The binder covers a mixed surface on the bacterial endoribonuclease YbeY: an exposed strand edge, a nonpolar loop, an aromatic patch, a cluster of histidines and several acidic side chains. It is a 66-residue minibinder that meets this surface with three helices and a short terminal strand. The structures are computed, as is each verdict of stronger, weaker or similar binding; nothing is measured.

Target sequence: MREIDVQFATNDECPSETQIQHWALTALVQQKKNGALVIRVVDETEMTSLNYQFRKKNKPTNVLSFACQLPPSLKGDILGDIVICASVVAQEAKEQQKPIAAHWAHMVVHGVLHLLGHDHEKDDEATVMESEEVMILRELGFSDPYRVEHCDE

Starting binder: SSKRLPPLSKEEGEALIEEIADGLEEVARRRGLSAGEVTRIKREILAELYEYYPGFFIEHVLKARV

The two are predicted to dock like this:
Amino acid sequence: MREIDVQFATNDECPSETQIQHWALTALVQQKKNGALVIRVVDETEMTSLNYQFRKKNKPTNVLSFACQLPPSLKGDILGDIVICASVVAQEAKEQQKPIAAHWAHMVVHGVLHLLGHDHEKDDEATVMESEEVMILRELGFSDPYRVEHCDE
Amino acid sequence: SSKRLPPLSKEEGEALIEEIADGLEEVARRRGLSAGEVTRIKREILAELYEYYPGFFIEHVLKARV
């Protein structure tokens, strides 16, 4: 069972529910994992509040994942929640000169991998997680987000 | 918050959730709820419990990552 619920809690421009569900589902299928998750799209005010509550950072961030750590018998099929700040994602895509859809897909996939237990605090963990992200994004038709862009002279 | 109740220990919070989960499983069997319906109801109950016991959830239930 794979259930992906999308909640829009902002008027900011963002991808459709169907697009977000497709990106998250592709990550779950590629990882061979089941479960239920919520992706909540928020403004900077709500993201700052959450980032302060859980991480003591008084600023927004692009994506914040909340993995459910209850014992398996208690959590059942619940993986957790992903919160994405639409305005931060849009600003980052502009600054990094990326297509907005590519950056959004990367944020969704990144959040799902965190819910599945991936991390990037250590170099070897980061390499593995980034490799999985690149493979999922390539399946979705997006380029490697970690590749440095080369310009012709 | 007007919803906050006295804090739960880790053991108290897990016991409370276990009692709720067992009750939900029994109701689901009697009412013929699907696995998806059970998961959605459980999520709503946990979200409400967060409002009463935020410290328990922050310390023991939810791991936040960027």

Each round makes replacements in the running best, initially the starting binder. Replaced residues always belong to the binder, and the residues they touch belong to the target.

What do E14K, R65A and V66L do together? Glu14, in the first helix, grazes Pro71 and Leu74. Arg65 pairs backbones with Ser65, contacts His114 and forms a salt bridge with Asp119. Terminal Val66 rests against Arg55, its backbone hydrogen-bonded to His110, His114 and His120.

Prediction: They are expected to hurt greatly, and no reliable complex emerges. Losing the arginine's salt bridge may contribute, but the three effects cannot be separated.

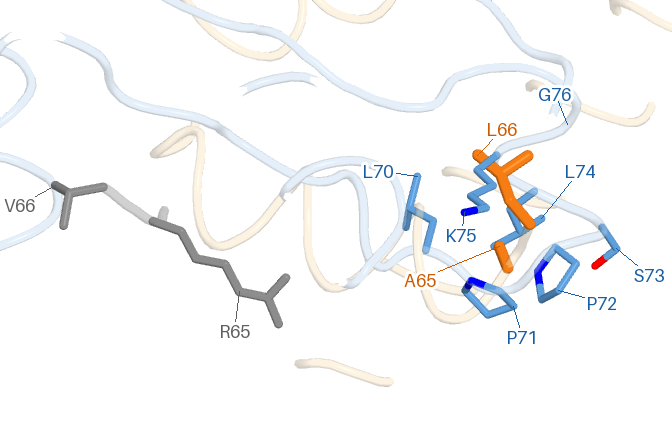
V66L and R65A overlaid on the earlier pose, with old side chains gray, new ones orange, and target residues, including Leu70 and Leu74, blue. In every panel, a dashed line is a polar contact in that particular model; the description keeps to bonds found in a majority of the models.

How do V61M and K63Y fare? Val61, in the third helix, pairs backbones with Gln69 and touches Leu70. Lys63, in the strand, pairs with Ala67 and touches Gln69.

Prediction: Predicted binding is sharply reduced, and the binder's placement is uncertain. Bulkier side chains may disturb the backbone pairing.

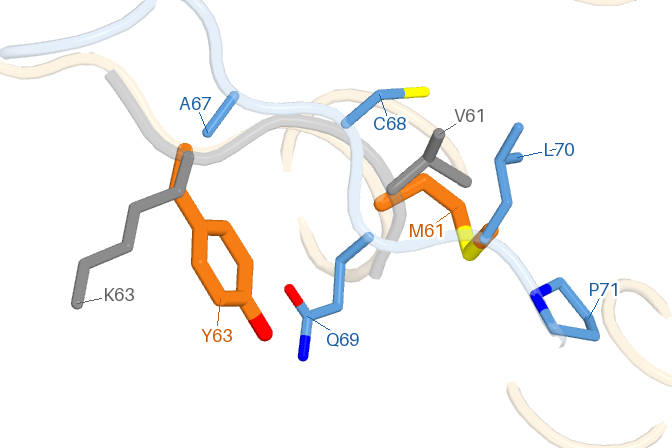
V61M and K63Y beside target residues Ala67 through Pro71.

What about I58V with V61I, both in the third helix? Ile58 lies against Phe54, while Val61 meets Gln69 and Leu70.

Prediction: Predicted binding is greatly reduced. Both new residues keep the same partners, so the contacts do not explain the loss.

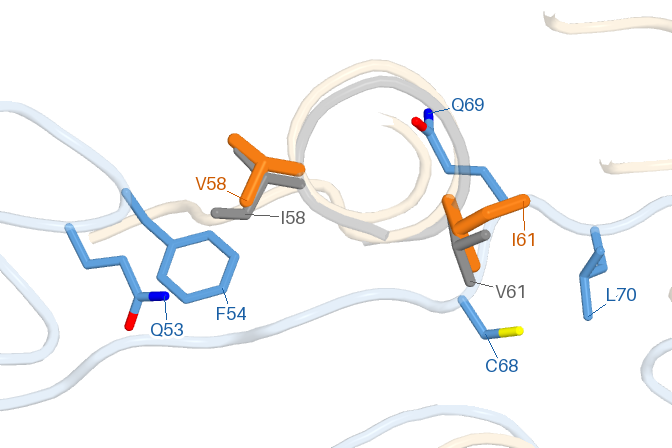
V61I and I58V with target Phe54, Gln69 and Leu70.

What follows from R43F and K63N? Arg43, in the second helix, hydrogen-bonds to the Ala36 and Gly80 backbones, touches Val38 and Ile78, and forms a salt bridge with Asp81. Lys63 lies along Ala67 and Gln69.

Prediction: The pair is expected to hurt badly, leaving no dependable pose. Phenylalanine cannot supply arginine's polar bonds, and asparagine suits strands poorly; either could matter.

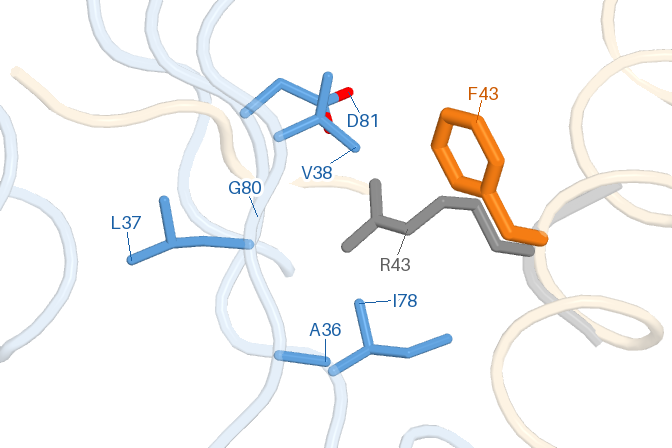
R43F overlaid on the earlier pose, near target Ala36, Ile78 and Asp81.

How does the binder respond to T39M and H60L? Thr39, in the second helix, contacts Met1, and His60, in the third, brushes Gln69.

Prediction: Predicted binding is much reduced. With no trustworthy complex to inspect, the cause stays open.

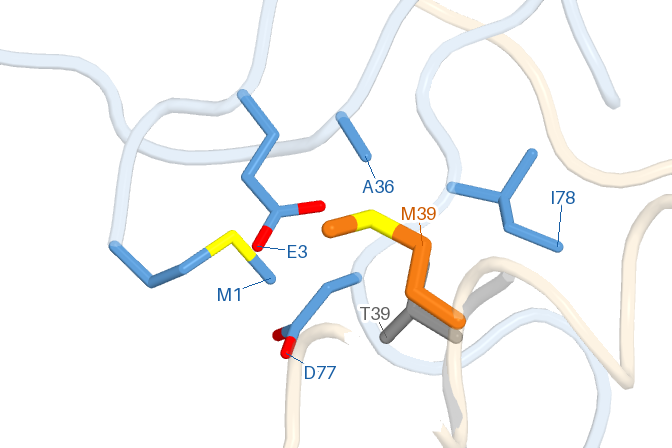
T39M overlaid on the earlier pose, near target Met1, Glu3 and Asp77.

What happens with Y50V, L62V and V66Q? Tyr50, in the second helix, hydrogen-bonds to Gln53 and joins the strand's Leu62 against Phe54. Val66 meets Arg55 and the histidines.

Prediction: A large reduction in predicted binding follows, and the binder cannot be placed reliably. Two short valines may cover target Phe54 poorly, though V66Q could also contribute.

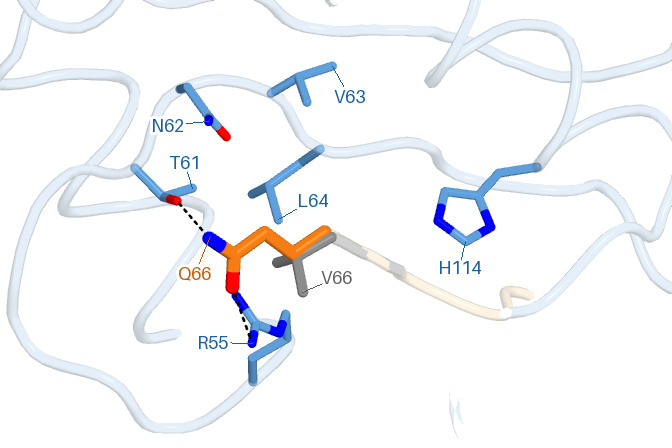
V66Q among target Arg55, Thr61 and His114.

What does R43K do alone? Arg43 reaches Ala36, Val38, Ile78, Gly80 and Asp81.

Prediction: It is expected to hurt greatly. Lys43 retains only the Ile78 contact, and binder Arg40 loses its salt bridge to target Glu3. Lysine probably brings a charge into this partly nonpolar site without arginine's compensating hydrogen bonds.

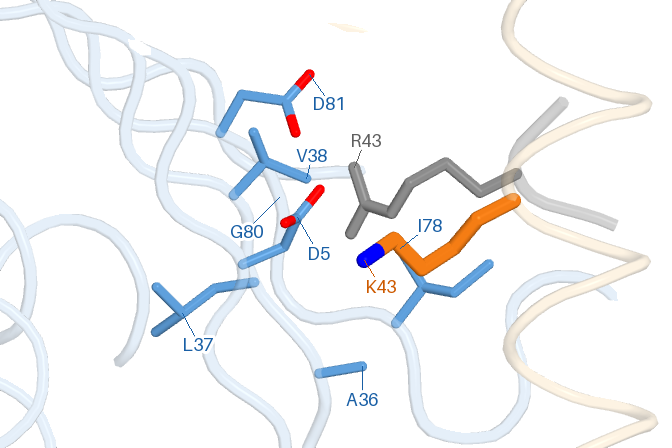
R43K near target Ala36, Ile78, Gly80 and Asp81.

And E14L alone? Glu14 sits at the rim of the interface, just reaching Pro71 and Leu74.

Prediction: Predicted binding is improved, and this becomes the running best. Leu14 lightly touches Leu70, Pro71 and Leu74, although binder Arg40 loses its bridge to target Glu3. Leucine likely suits these nonpolar neighbours better than a charged group does.

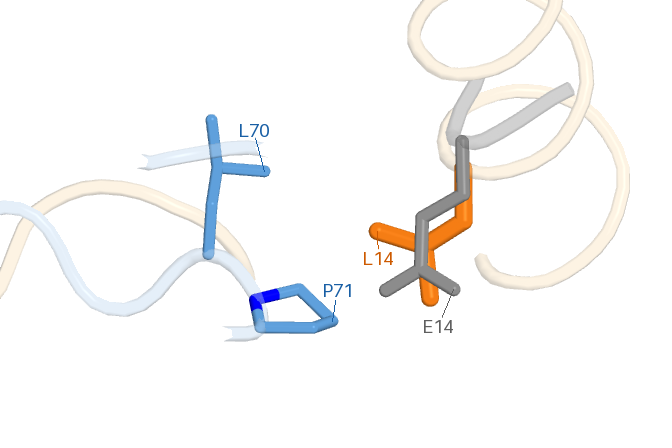
E14L beside target Leu70 and Pro71.

What is the effect of I58D? Ile58 rests on the ring of Phe54.

Prediction: Predicted binding is reduced. Asp58 still touches that ring, but binder Tyr50 no longer does. A carboxylate probably sheds water here without gaining a charged partner.

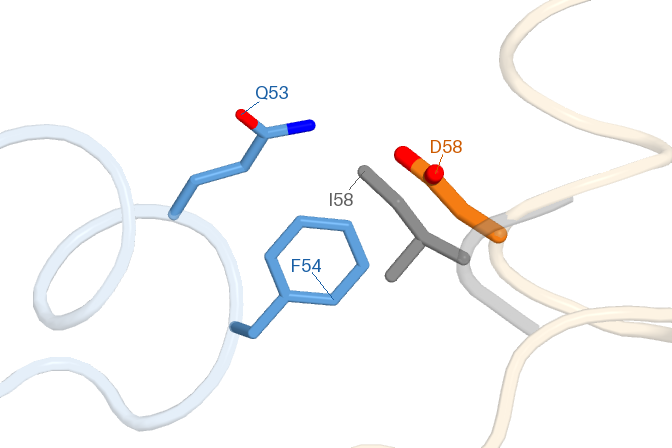
I58D with target Gln53 and Phe54.

What comes of G36R, K42M and R43M, all in the second helix? Gly36 skims Met1 and Glu3. Lys42 hydrogen-bonds to the Leu74 backbone and touches Ile78, while Arg43 engages Ala36, Val38 and Asp81.

Prediction: The set is expected to help, and all three are carried forward. Arg36 forms a salt bridge with Glu3, Met42 keeps Ile78, and Met43 nestles against Ala36, Leu37 and Ile78. Binder Leu62 also gains target Phe66. The new charge pair and nonpolar packing plausibly outweigh the lost polar bonds, though no single replacement can take the credit.

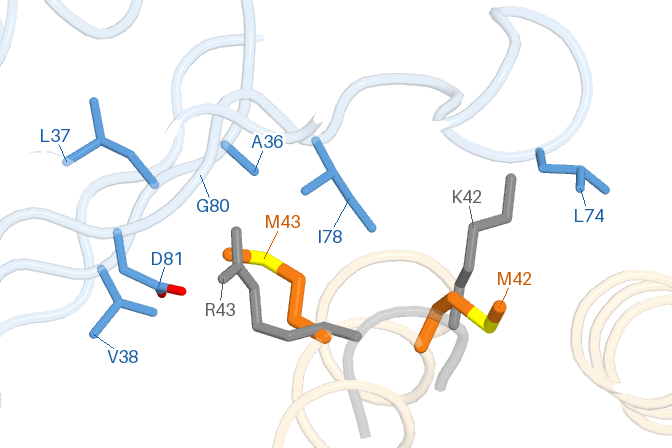
R43M and K42M near target Ala36, Leu37, Leu74 and Ile78.

Where do T39R, Y50F and L62F lead? Thr39 touches Met1, Tyr50 meets Gln53 and Phe54, and Leu62 lies against Phe54 and Phe66.

Prediction: Predicted binding is greatly reduced, despite salt bridges from Arg39 to Glu3 and Asp77. Both phenylalanines keep their neighbours, though the Gln53 hydrogen bond disappears. Binder Ile17 loses target Leu74, and binder Met43 loses target Ala36. Added bulk at position 39 or 62 may shift the fit.

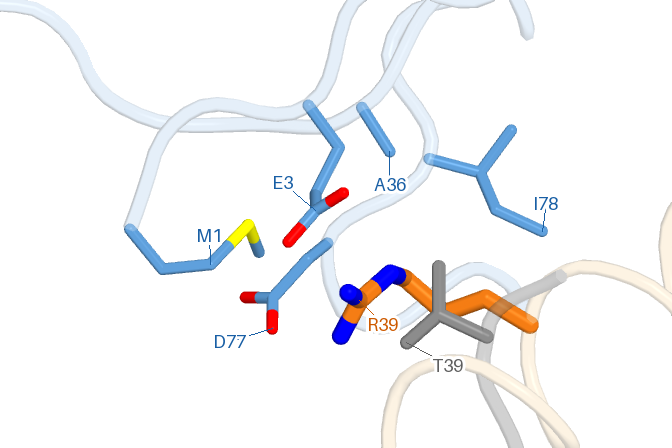
T39R with target Met1, Glu3 and Asp77.

How does L46M compare? Leu46, in the second helix, leans on Leu70.

Prediction: Predicted binding is essentially unchanged, so the running best keeps leucine. Met46 holds the same contact, while binder Ile17 loses target Leu74. Either nonpolar side chain seems to serve.

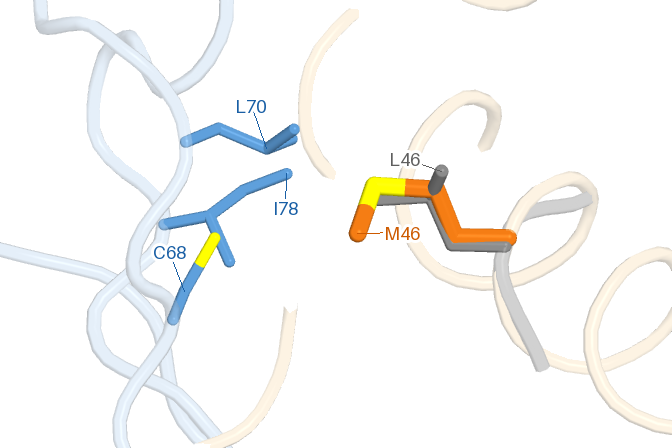
L46M near target Cys68, Leu70 and Ile78.

What do A21F and Y50F bring? Ala21, in the first helix, scarcely reaches Leu74. Tyr50 hydrogen-bonds to Gln53 and lies against Phe54.

Prediction: Together they improve predicted binding and enter the running best. Phe21 presses against Leu74, and Phe50 keeps Phe54 without the hydrogen bond. Binder Ile17 and Met42 lose target Leu74 and Ile78, respectively. Fuller coverage of Leu74 may explain the gain, but neither replacement is tested alone.

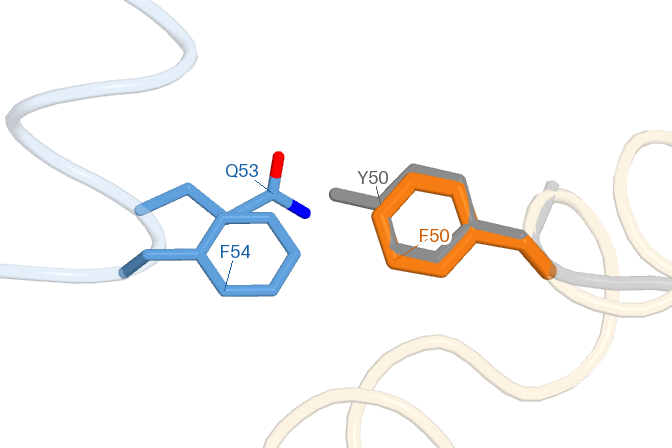
Y50F beside target Gln53 and Phe54.

What about I58L with H60L? Ile58 now touches both Gln53 and Phe54, and His60 grazes Gln69.

Prediction: These are expected to hurt severely, and no credible pose remains. Position 58 may need isoleucine's shape, but H60L also appears in an earlier large loss, so either could be responsible.

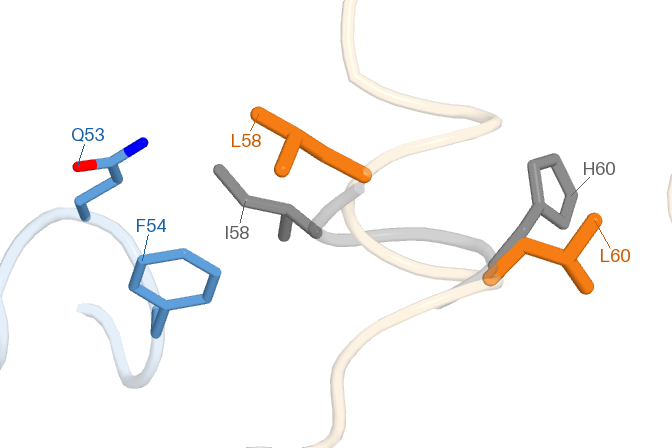
I58L and H60L with target Gln53 and Phe54.

How do E18K and M43F turn out? Glu18, in the first helix, contacts Leu74, and Met43 contacts Ala36, Leu37 and Ile78.

Prediction: Predicted binding stays about level, and neither is kept. Lys18 still touches Leu74, while Phe43 adds Val38 to methionine's partners. Unless the effects cancel, position 18 seems to accept either charge and position 43 a ring.

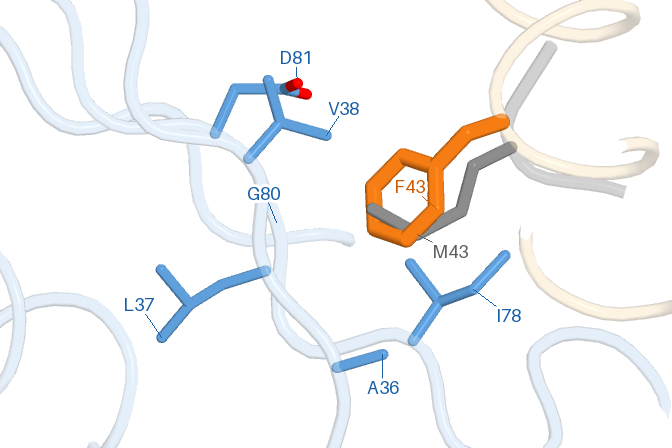
M43F among target Ala36, Leu37, Val38 and Ile78.

What results from M43R, H60N and K63R? Met43 sits against Ala36, Leu37 and Ile78, His60 brushes Gln69, and Lys63 meets Ala67 and Gln69.

Prediction: Predicted binding is reduced. Arg43 touches Val38 and Ile78 and bridges to Asp81, Asn60 still brushes Gln69, and Arg63 adds a bridge to Asp119. However, binder Ile58 loses target Gln53, and binder Leu62 loses target Phe66. The salt bridges may not repay the lost packing.

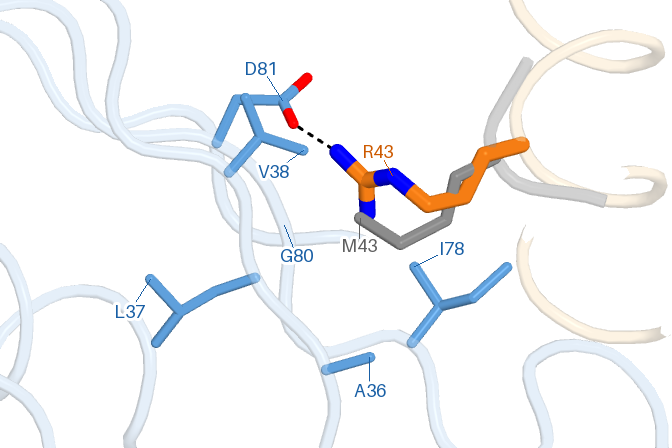
M43R near target Val38, Ile78 and Asp81.

The best design overall carries E14L, A21F, G36R, K42M, R43M and Y50F, and its predicted binding is greatly improved over the start, with a confidently modelled interface.

Final binder: SSKRLPPLSKEEGLALIEEIFDGLEEVARRRGLSAREVTRIMMEILAELFEYYPGFFIEHVLKARV

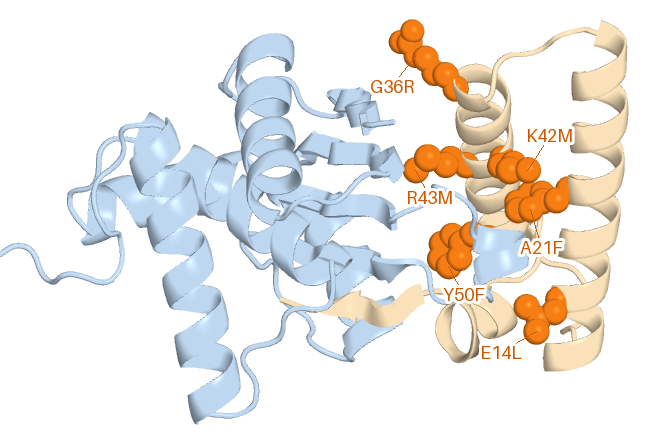
The whole final complex, with the target pale blue, the binder pale orange and side chains that differ from the start as orange spheres.

The predictions favor a binder whose Val61, Lys63 and Arg65 pair backbones with target Gln69, Ala67 and Ser65. Binder Arg65 also bridges to target Asp119, and the Val66 backbone reaches the target's histidines. Alongside, binder Phe50, Ile58, Leu62 and Ala64 surround target Phe54 with nonpolar side chains.

They also favor nonpolar cover for target Leu70 and Leu74, supplied by binder Leu14, Ile17, Phe21 and leucine or methionine at 46. In the second helix, the preferred combination puts arginine at 36, opposite target Glu3, and methionines at 42 and 43, with phenylalanine apparently tolerated at 43.

The clearest things to avoid in the binder are lysine at 43 and aspartate at 58. Every variant that alters position 58 or the stretch from 60 to 66 reduces predicted binding, although most combine several replacements. Extra salt bridges do not guarantee a gain: the predictions favor preserving the fit of that terminal segment while adding nonpolar contact from the first two helices.